# Side-chain substitutions in a nanobody against Skp

The target is the chaperone protein Skp from an unclassified Buttiauxella: MNKRTVLPLMAVLLGSMLISGCNDSPANKPKIRFVDIDRVLKESGLAEQKTSHLKAVHESLLLGAEKAKANYNTLSKDKRQQAMAADAQMLNMQWRAEQQTANQLVLKAVKESAENWMKSGDVAAILPMQSALAVAAEGDITTDIAAQLKNKKVVFNELPQMTLKSDTVDVKKEPKKAK

The starting nanobody, numbered sequentially along its chain: QVQLVESGGGLVQAGDSLRLSCAASGRGFSSYSMGWFRQALGKEREFVAVIVGELGTTYYTDSVKGRFTISRDNAKNTVYLQMNSLKPEDTAVYYCARTGEGDTVVVPYYGKYSYWGQGTQVTVSS

Structure prediction before any mutation:
Amino acid sequence: MNKRTVLPLMAVLLGSMLISGCNDSPANKPKIRFVDIDRVLKESGLAEQKTSHLKAVHESLLLGAEKAKANYNTLSKDKRQQAMAADAQMLNMQWRAEQQTANQLVLKAVKESAENWMKSGDVAAILPMQSALAVAAEGDITTDIAAQLKNKKVVFNELPQMTLKSDTVDVKKEPKKAK
Amino acid sequence: QVQLVESGGGLVQAGDSLRLSCAASGRGFSSYSMGWFRQALGKEREFVAVIVGELGTTYYTDSVKGRFTISRDNAKNTVYLQMNSLKPEDTAVYYCARTGEGDTVVVPYYGKYSYWGQGTQVTVSS
């Protein structure tokens, strides 16, 4: 009966209770914070910077398109249609790339601001607001991040200089229409 | 499903004004480029005007600059073409068009418009 009632087992359980008395309390859990990225972009002025840049990009692409347009009337109907389609494909691809790059640059600024915000605290992660069904007020750092970015100036790429192939190409070697 | 419905065409005299409307279905209306094109009898369809997606900038073919104005009402999902000082050479079927998903450049002779209305006739007598 003495080994079954097990004073050594009670000593082991007491040792386990002493270990559980360490400072690994739930109060030291990592903190999570949330950011509404769209609100940050609007409130910081980054959305306006991106829009202004993209307007200038779009105007540059249209200037290139207008230069190419002057050459279309020198082409036969079939070659004109092929040149217009090829030019449209190039312009669409460039515009998509410019929009993507501009978006990536403003999002990079937001990410860097969030990373800097984390350095001052006990925060394990910052998540987009849309990932949560509900967020307590202290979990929402949108205004703080927007304030950090208020004076940030994003450096966008140089405006594209578009010389389309139809502007300089021998009529015998027009690009094929792409779809 | 995207549907475009033009209205406001008719018979007018040279010098008159007319306003075309194009009601669009679907969400994200303000993020797409919307354009007006026209096709006169026996001619190729030609660009008239565009309002660019989120940018909101507008562009016009040379023959209508200063006379026509494109605008939109995002609350009504509607684009307008105000046509002033109409000339007989403006006589055509006018089409509303919208860019598709992922289409990004709206240059009239280069842009890809995936959705078209049925057209509305504008006739300008001398």

All structures and binding changes here are a computational model's predictions, and none has been observed experimentally.

## V105S + Y110V

What do smaller side chains do at these CDR3 positions? Predicted affinity is lower than for the starting design. Val105 lay against the target's Trp95, while Tyr110 hydrogen-bonded to the Ala65 backbone and nestled among Ala65, Tyr72, Met84, Ala88 and Leu91. The candidate has no reliable pose, perhaps because it gives up nonpolar surface.

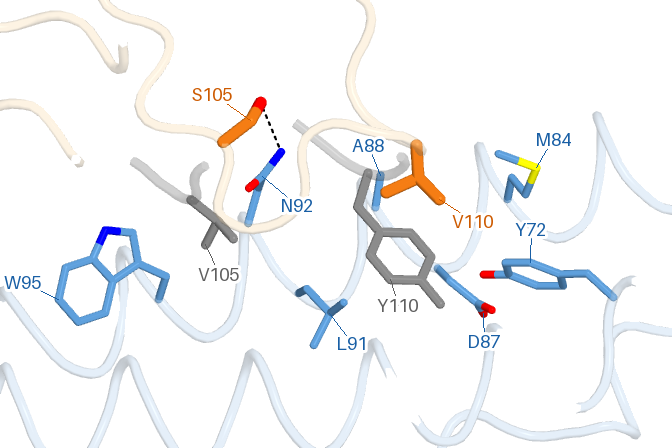
V105S + Y110V near the target's Tyr72, Met84 and Trp95, with old side chains gray, new ones orange and target residues blue. Here and below, any dashes link polar atoms that lie close in one sampled model; the description keeps to bonds found in a majority of the models.

## L55W + V106L

How about larger hydrophobic residues in CDR2 and CDR3? This pair is inferior by the score. Leu55 sat against the target's Leu54, Lys55, His58 and Trp95, and Val106 only grazed His58 and Leu62. Tryptophan may crowd the first site, but the candidate's placement is too uncertain to tell.

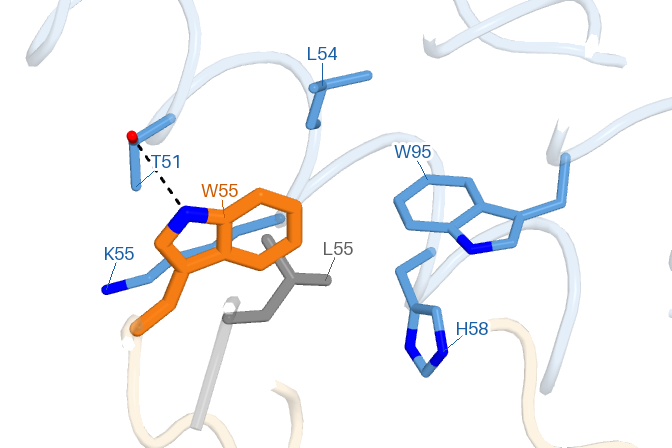
L55W beside the target's Leu54, Lys55, His58 and Trp95.

## P108R + K112E

What follows from rearranging CDR3's charges? Predicted affinity is much higher, making this the best design so far. Pro108 had no lasting contact, whereas Arg108 forms a salt bridge with the target's Glu66. Glu112 hydrogen-bonds to the target's Asn92, which Lys112 only brushed.

The nanobody also shifts. Its Thr104 gains hydrogen bonds to His58 and Asn92, and Val105 meets Leu61. Meanwhile, framework Glu44 loses its salt bridge to the target's Lys77, Thr57 eases off Lys55 and Tyr110 leaves Met84. Better polar pairing probably helps, though neither substitution can take sole credit.

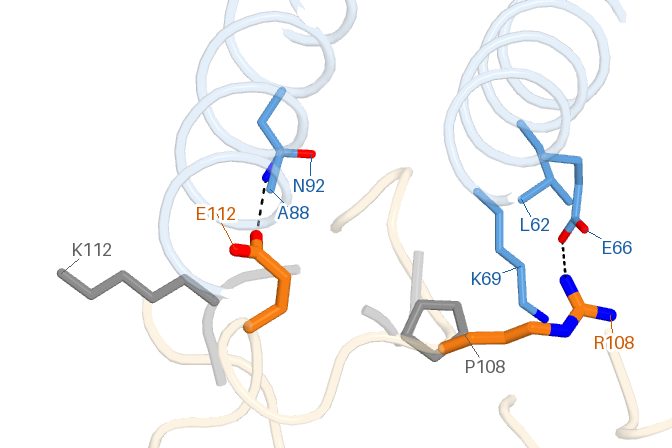
P108R + K112E with the target's Glu66 and Asn92.

## R108L + G111L

Do two leucines suit CDR3? The candidate is far inferior by the score and cannot be placed reliably. Gly111 had no persistent contact, but Arg108 paired with the target's Glu66. Leucine cannot make that salt bridge, a plausible reason for the drop.

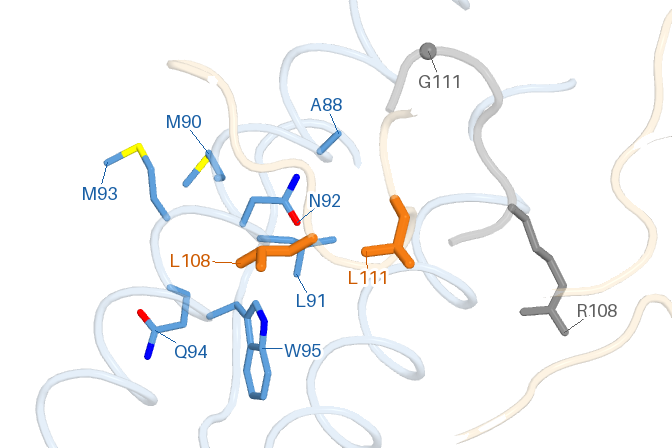
R108L + G111L laid onto the earlier pose, near the target's Leu91, Asn92 and Trp95.

## V107I + E112H

What about isoleucine and histidine in the same loop? Predicted affinity is much lower. Val107 only skimmed the target's His58 and Leu62, while Glu112 hydrogen-bonded to Asn92. Histidine may not reproduce that bond, but no dependable pose emerges to check.

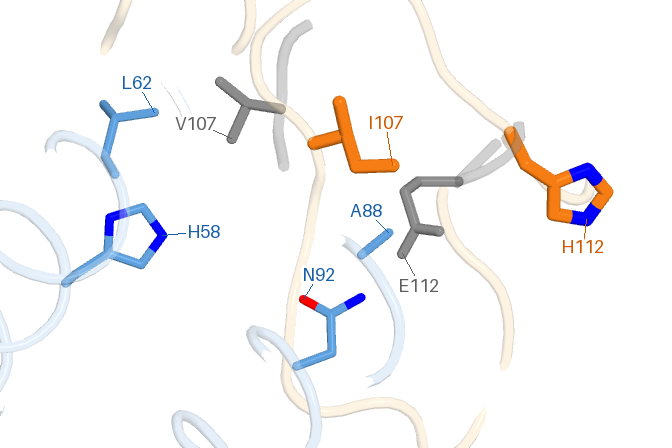
V107I + E112H laid onto the earlier pose, with the target's His58, Leu62 and Asn92.

## V52R + L55R

How does CDR2 respond to two arginines? They are greatly inferior by the score. Val52 and Leu55 both rested on the target's His58, with Leu55 also reaching Leu54, Lys55 and Trp95. The pose is unresolved, but long positive side chains seem ill suited to a partly hydrophobic patch that already carries a lysine.

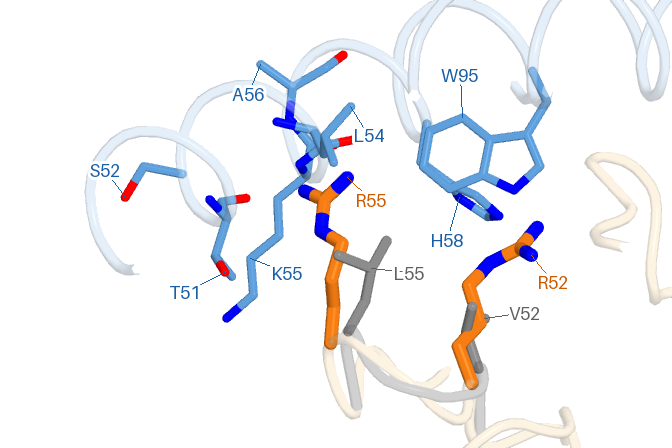
V52R + L55R laid onto the earlier pose, near the target's Lys55, His58 and Trp95.

## L55W + Y110H

What happens when the CDR2 tryptophan is paired with a CDR3 histidine? Predicted affinity is far lower. Trp55 keeps the target's His58 and Trp95 but loses Leu54 and Lys55, suggesting a poorer fit than leucine. His110 finds no stable partner, whereas Tyr110 hydrogen-bonded to the target's Gln81. The binder's Asp103 gains a hydrogen bond to Trp95, but Thr104 loses its backbone bond to His58.

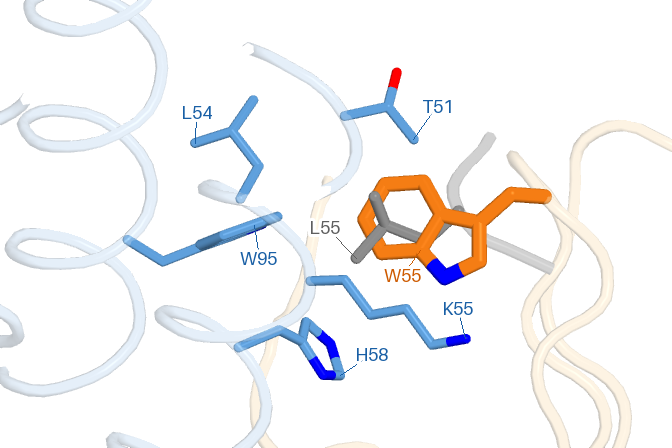
L55W among the target's Leu54, Lys55, His58 and Trp95.

## D103S + Y110F

What if CDR3 sheds a charge and a tyrosine hydroxyl? The result is much inferior by the score, with no trustworthy pose. Asp103 was only marginally in contact with the target's Trp95 and Gln99. Phenylalanine cannot make Tyr110's hydrogen bond to Gln81, which may contribute.

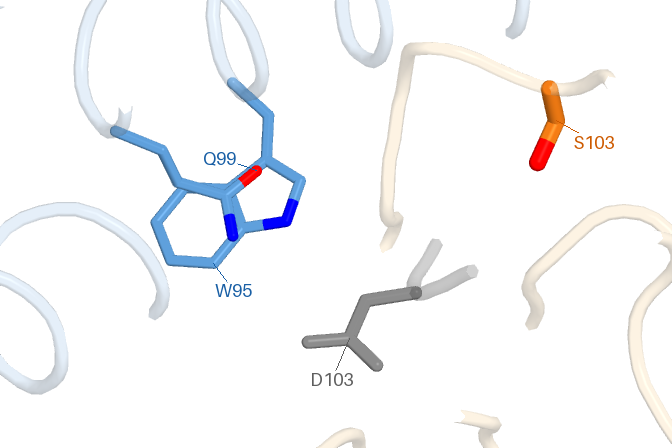
D103S laid onto the earlier pose, beside the target's Trp95 and Gln99.

## D103R + Y109F

And a charge reversal alongside a different tyrosine-to-phenylalanine swap? Predicted affinity is again much lower, and the placement is uncertain. Asp103 sat at the edge of the interface, and Tyr109 leaned on the target's Met84, as phenylalanine could too. These contacts do not explain the loss.

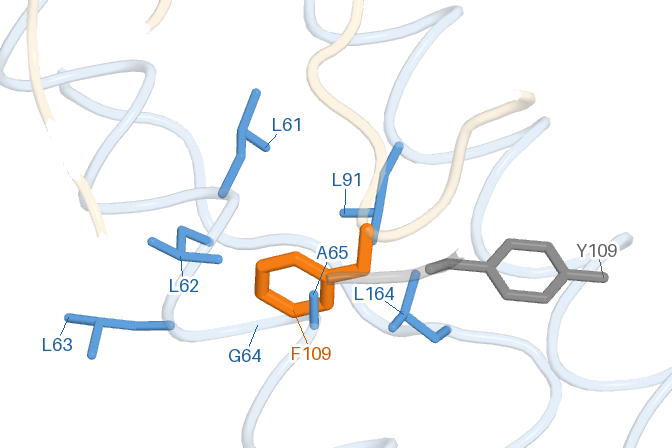
Y109F laid onto the earlier pose, near the target's Leu62, Ala65 and Leu91.

## T104S + E112D

Does trimming a carbon from each of two CDR3 side chains matter? The trimmed candidate is inferior by the score. Ser104 keeps threonine's hydrogen bonds to the target's His58 and Asn92. Asp112, however, loses glutamate's bond to Asn92 and merely brushes Ala88, so it is probably too short for that interaction.

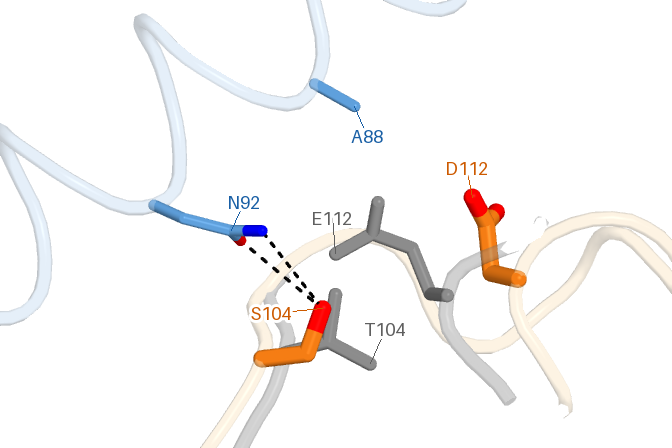
T104S + E112D beside the target's Ala88 and Asn92.

## T104S + E112Y

How does the same serine fare with tyrosine at 112? Predicted affinity is far lower than for the best design so far. Tyr112 trades the bond to the target's Asn92 for a hydrogen bond to Tyr72 and packing against Tyr72 and Met84. The pose shifts, Ser104 only grazes His58 and Asn92, and the binder's Leu55 slips off Lys55 and His58. The new contacts apparently cannot offset those losses.

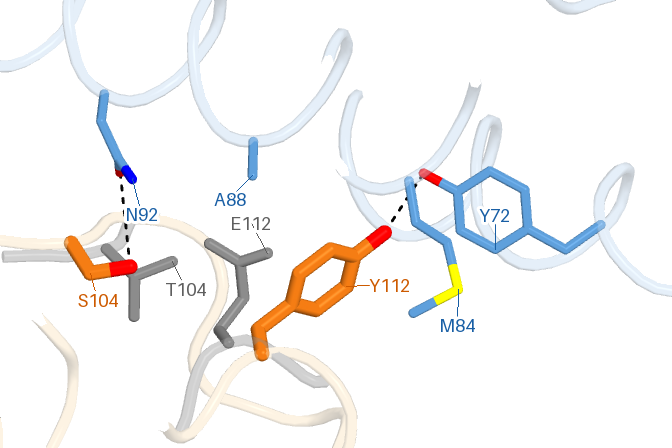
T104S + E112Y with the target's Tyr72, Met84 and Asn92, the old binder laid onto the new pose.

## Y59G + T104I

What comes of glycine in CDR2 and isoleucine in CDR3? They prove far inferior by the score. Tyr59 hydrogen-bonded to the target's His58 and covered His58 and Leu62, while glycine holds on to neither. Ile104 rests against Asn92 but lacks threonine's hydrogen bonds to it and His58. The binder's Thr57 regains Lys55, seemingly too little compensation.

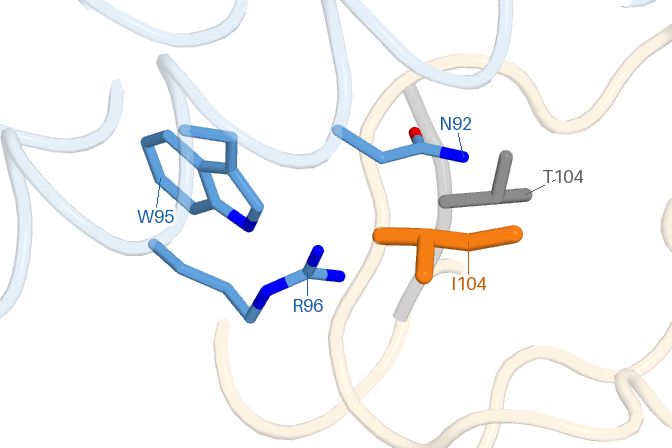
T104I near the target's Asn92, Trp95 and Arg96, the old binder laid onto the new pose.

## T57S + E112Y

How does Tyr112 combine with a smaller CDR2 residue? Predicted affinity is much lower, and no convincing pose is found. Thr57 had only a faint contact with the target's Lys55, and Glu112 bonded to Asn92. Which substitution causes the drop is unclear.

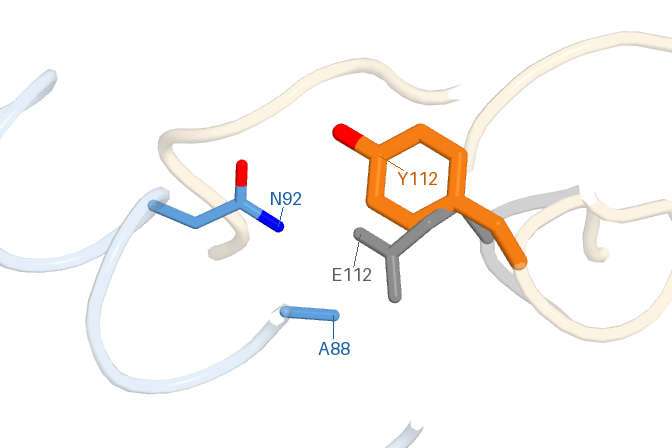
E112Y laid onto the earlier pose, by the target's Ala88 and Asn92.

## V106M + G111L

What does extra hydrophobic bulk do here in CDR3? The candidate is superior by the score and becomes the best design so far. Met106 keeps valine's contacts with the target's Ala88 and Leu91 and extends to Ala65 and Asp87. Leu111 reaches Met84, where glycine offered nothing, and the binder's Arg108 settles against Glu66. Both new side chains probably cover more nonpolar helix surface. G111L's presence here also points toward R108L as the problem in their earlier pairing.

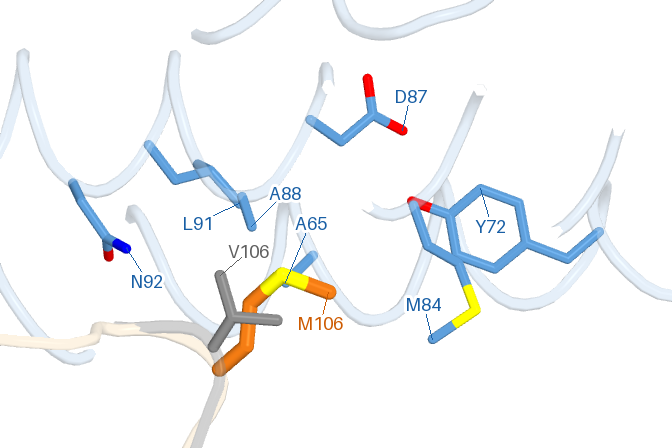
V106M among the target's Ala65, Asp87, Ala88 and Leu91.

## L55I + D103E

What is the effect of one conservative swap in each of CDR2 and CDR3? Predicted affinity is far lower, with no reliable pose. Leu55 occupied its patch around the target's His58, and Asp103 lightly touched Asn92, Trp95, Arg96 and Gln99. Neither contact pattern explains so large a drop.

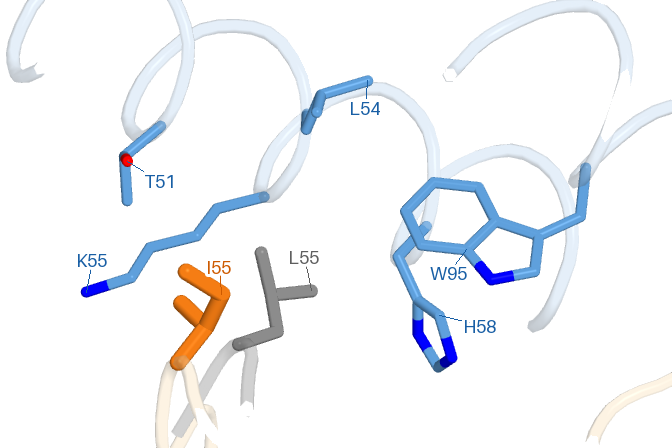
L55I laid onto the earlier pose, near the target's Leu54, His58 and Trp95.

## L55I + Y109E

What if Ile55 comes with glutamate at 109 instead? Predicted affinity is higher, and this is now the best design so far. Ile55 retains leucine's contacts with the target's Leu54, Lys55, His58 and Trp95, and the binder's Thr57 closes onto Lys55. Glu109 lies against the target's Lys69 as tyrosine did, but adds a salt bridge, the likeliest source of the gain. Since isoleucine is tolerated here, D103E is the stronger suspect in the previous candidate.

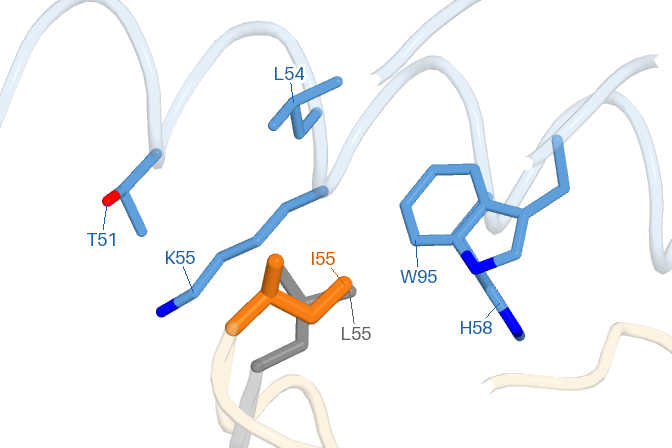
L55I with the target's Leu54, Lys55, His58 and Trp95.

## I55L + T57L

How do leucines at both CDR2 positions compare? They are much inferior by the score. The pose shifts, and neither maintains a contact, whereas Ile55 filled the patch around the target's His58 and Thr57 met Lys55. The binder's Val52 also leaves His58. Leu55 fitted earlier designs, so the bulkier Leu57 is the more likely cause.

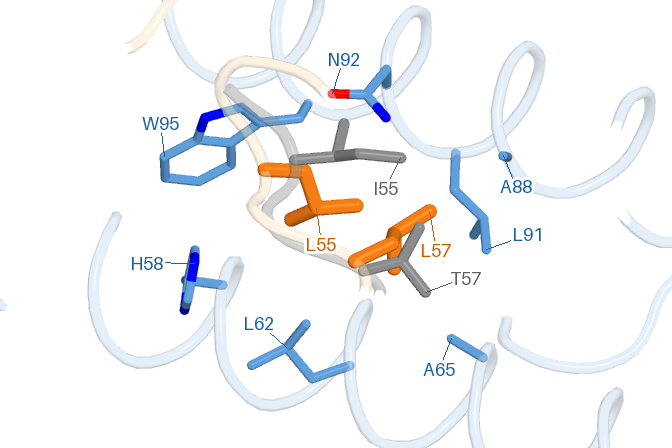
I55L + T57L with the target's His58, Leu62 and Trp95, the old binder laid onto the new pose.

## V107A + E112Y

What does Tyr112 do alongside an alanine in CDR3? Predicted affinity is essentially unchanged, so the best design so far stays. Ala107 grazes the target's Leu62, much as valine did. Glu112 by now only brushed Asn92, so there may be little to lose as Tyr112 settles on Met84 and Ala88. Elsewhere in the binder, Asp103 gains a backbone hydrogen bond to Trp95, Thr104 swaps packing on Asn92 for a hydrogen bond, and Arg108 meets Leu62, while Met106 loses Leu91.

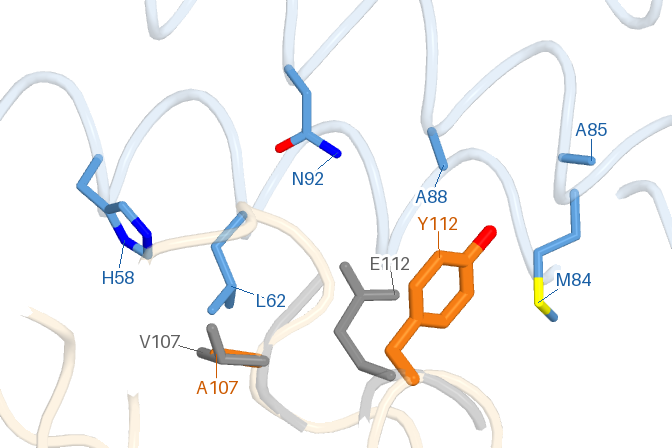
V107A + E112Y near the target's Leu62, Met84, Ala88 and Asn92.

## The resulting design

The overall best carries L55I + V106M + P108R + Y109E + G111L + K112E. Its predicted affinity is much higher than the starting design's, and its interface is modelled with confidence.

Its sequence is: QVQLVESGGGLVQAGDSLRLSCAASGRGFSSYSMGWFRQALGKEREFVAVIVGEIGTTYYTDSVKGRFTISRDNAKNTVYLQMNSLKPEDTAVYYCARTGEGDTVMVREYLEYSYWGQGTQVTVSS

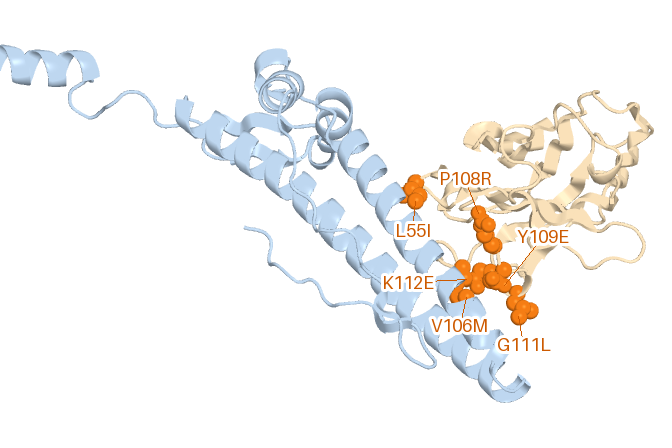
The final complex, with the target pale blue, the binder pale orange and side chains that differ from the start as orange spheres.

## What Skp wants from a binder

The predictions favor a CDR2 fitted closely around the target's helical His58. That means a compact Val52, isoleucine or leucine at 55 against Leu54, Lys55 and Trp95, and threonine at 57. Tyr59 supplies a ring that covers His58, Glu59 and Leu62 and a hydroxyl for hydrogen bonding.

In CDR3, they favor Thr104 between the target's His58 and Asn92, with hydrophobic side chains next to it: Val105 against Leu61, Leu62, Leu91 and Trp95, and Met106 against Ala65, Ala88 and Leu91. A negative charge at 109 complements the target's Lys69. Arg108, Leu111 and Glu112 arrived with predicted gains, though they are not among the final model's firm contacts.

The predictions argue against arginine or tryptophan at 55, extra bulk at 52 or 57, and stripping Tyr59. They also suggest caution in replacing Asp103, Arg108 or Tyr110. Because every substitution came with a partner, these preferences remain inferences, and as Tyr112 shows, they can depend on the rest of the design.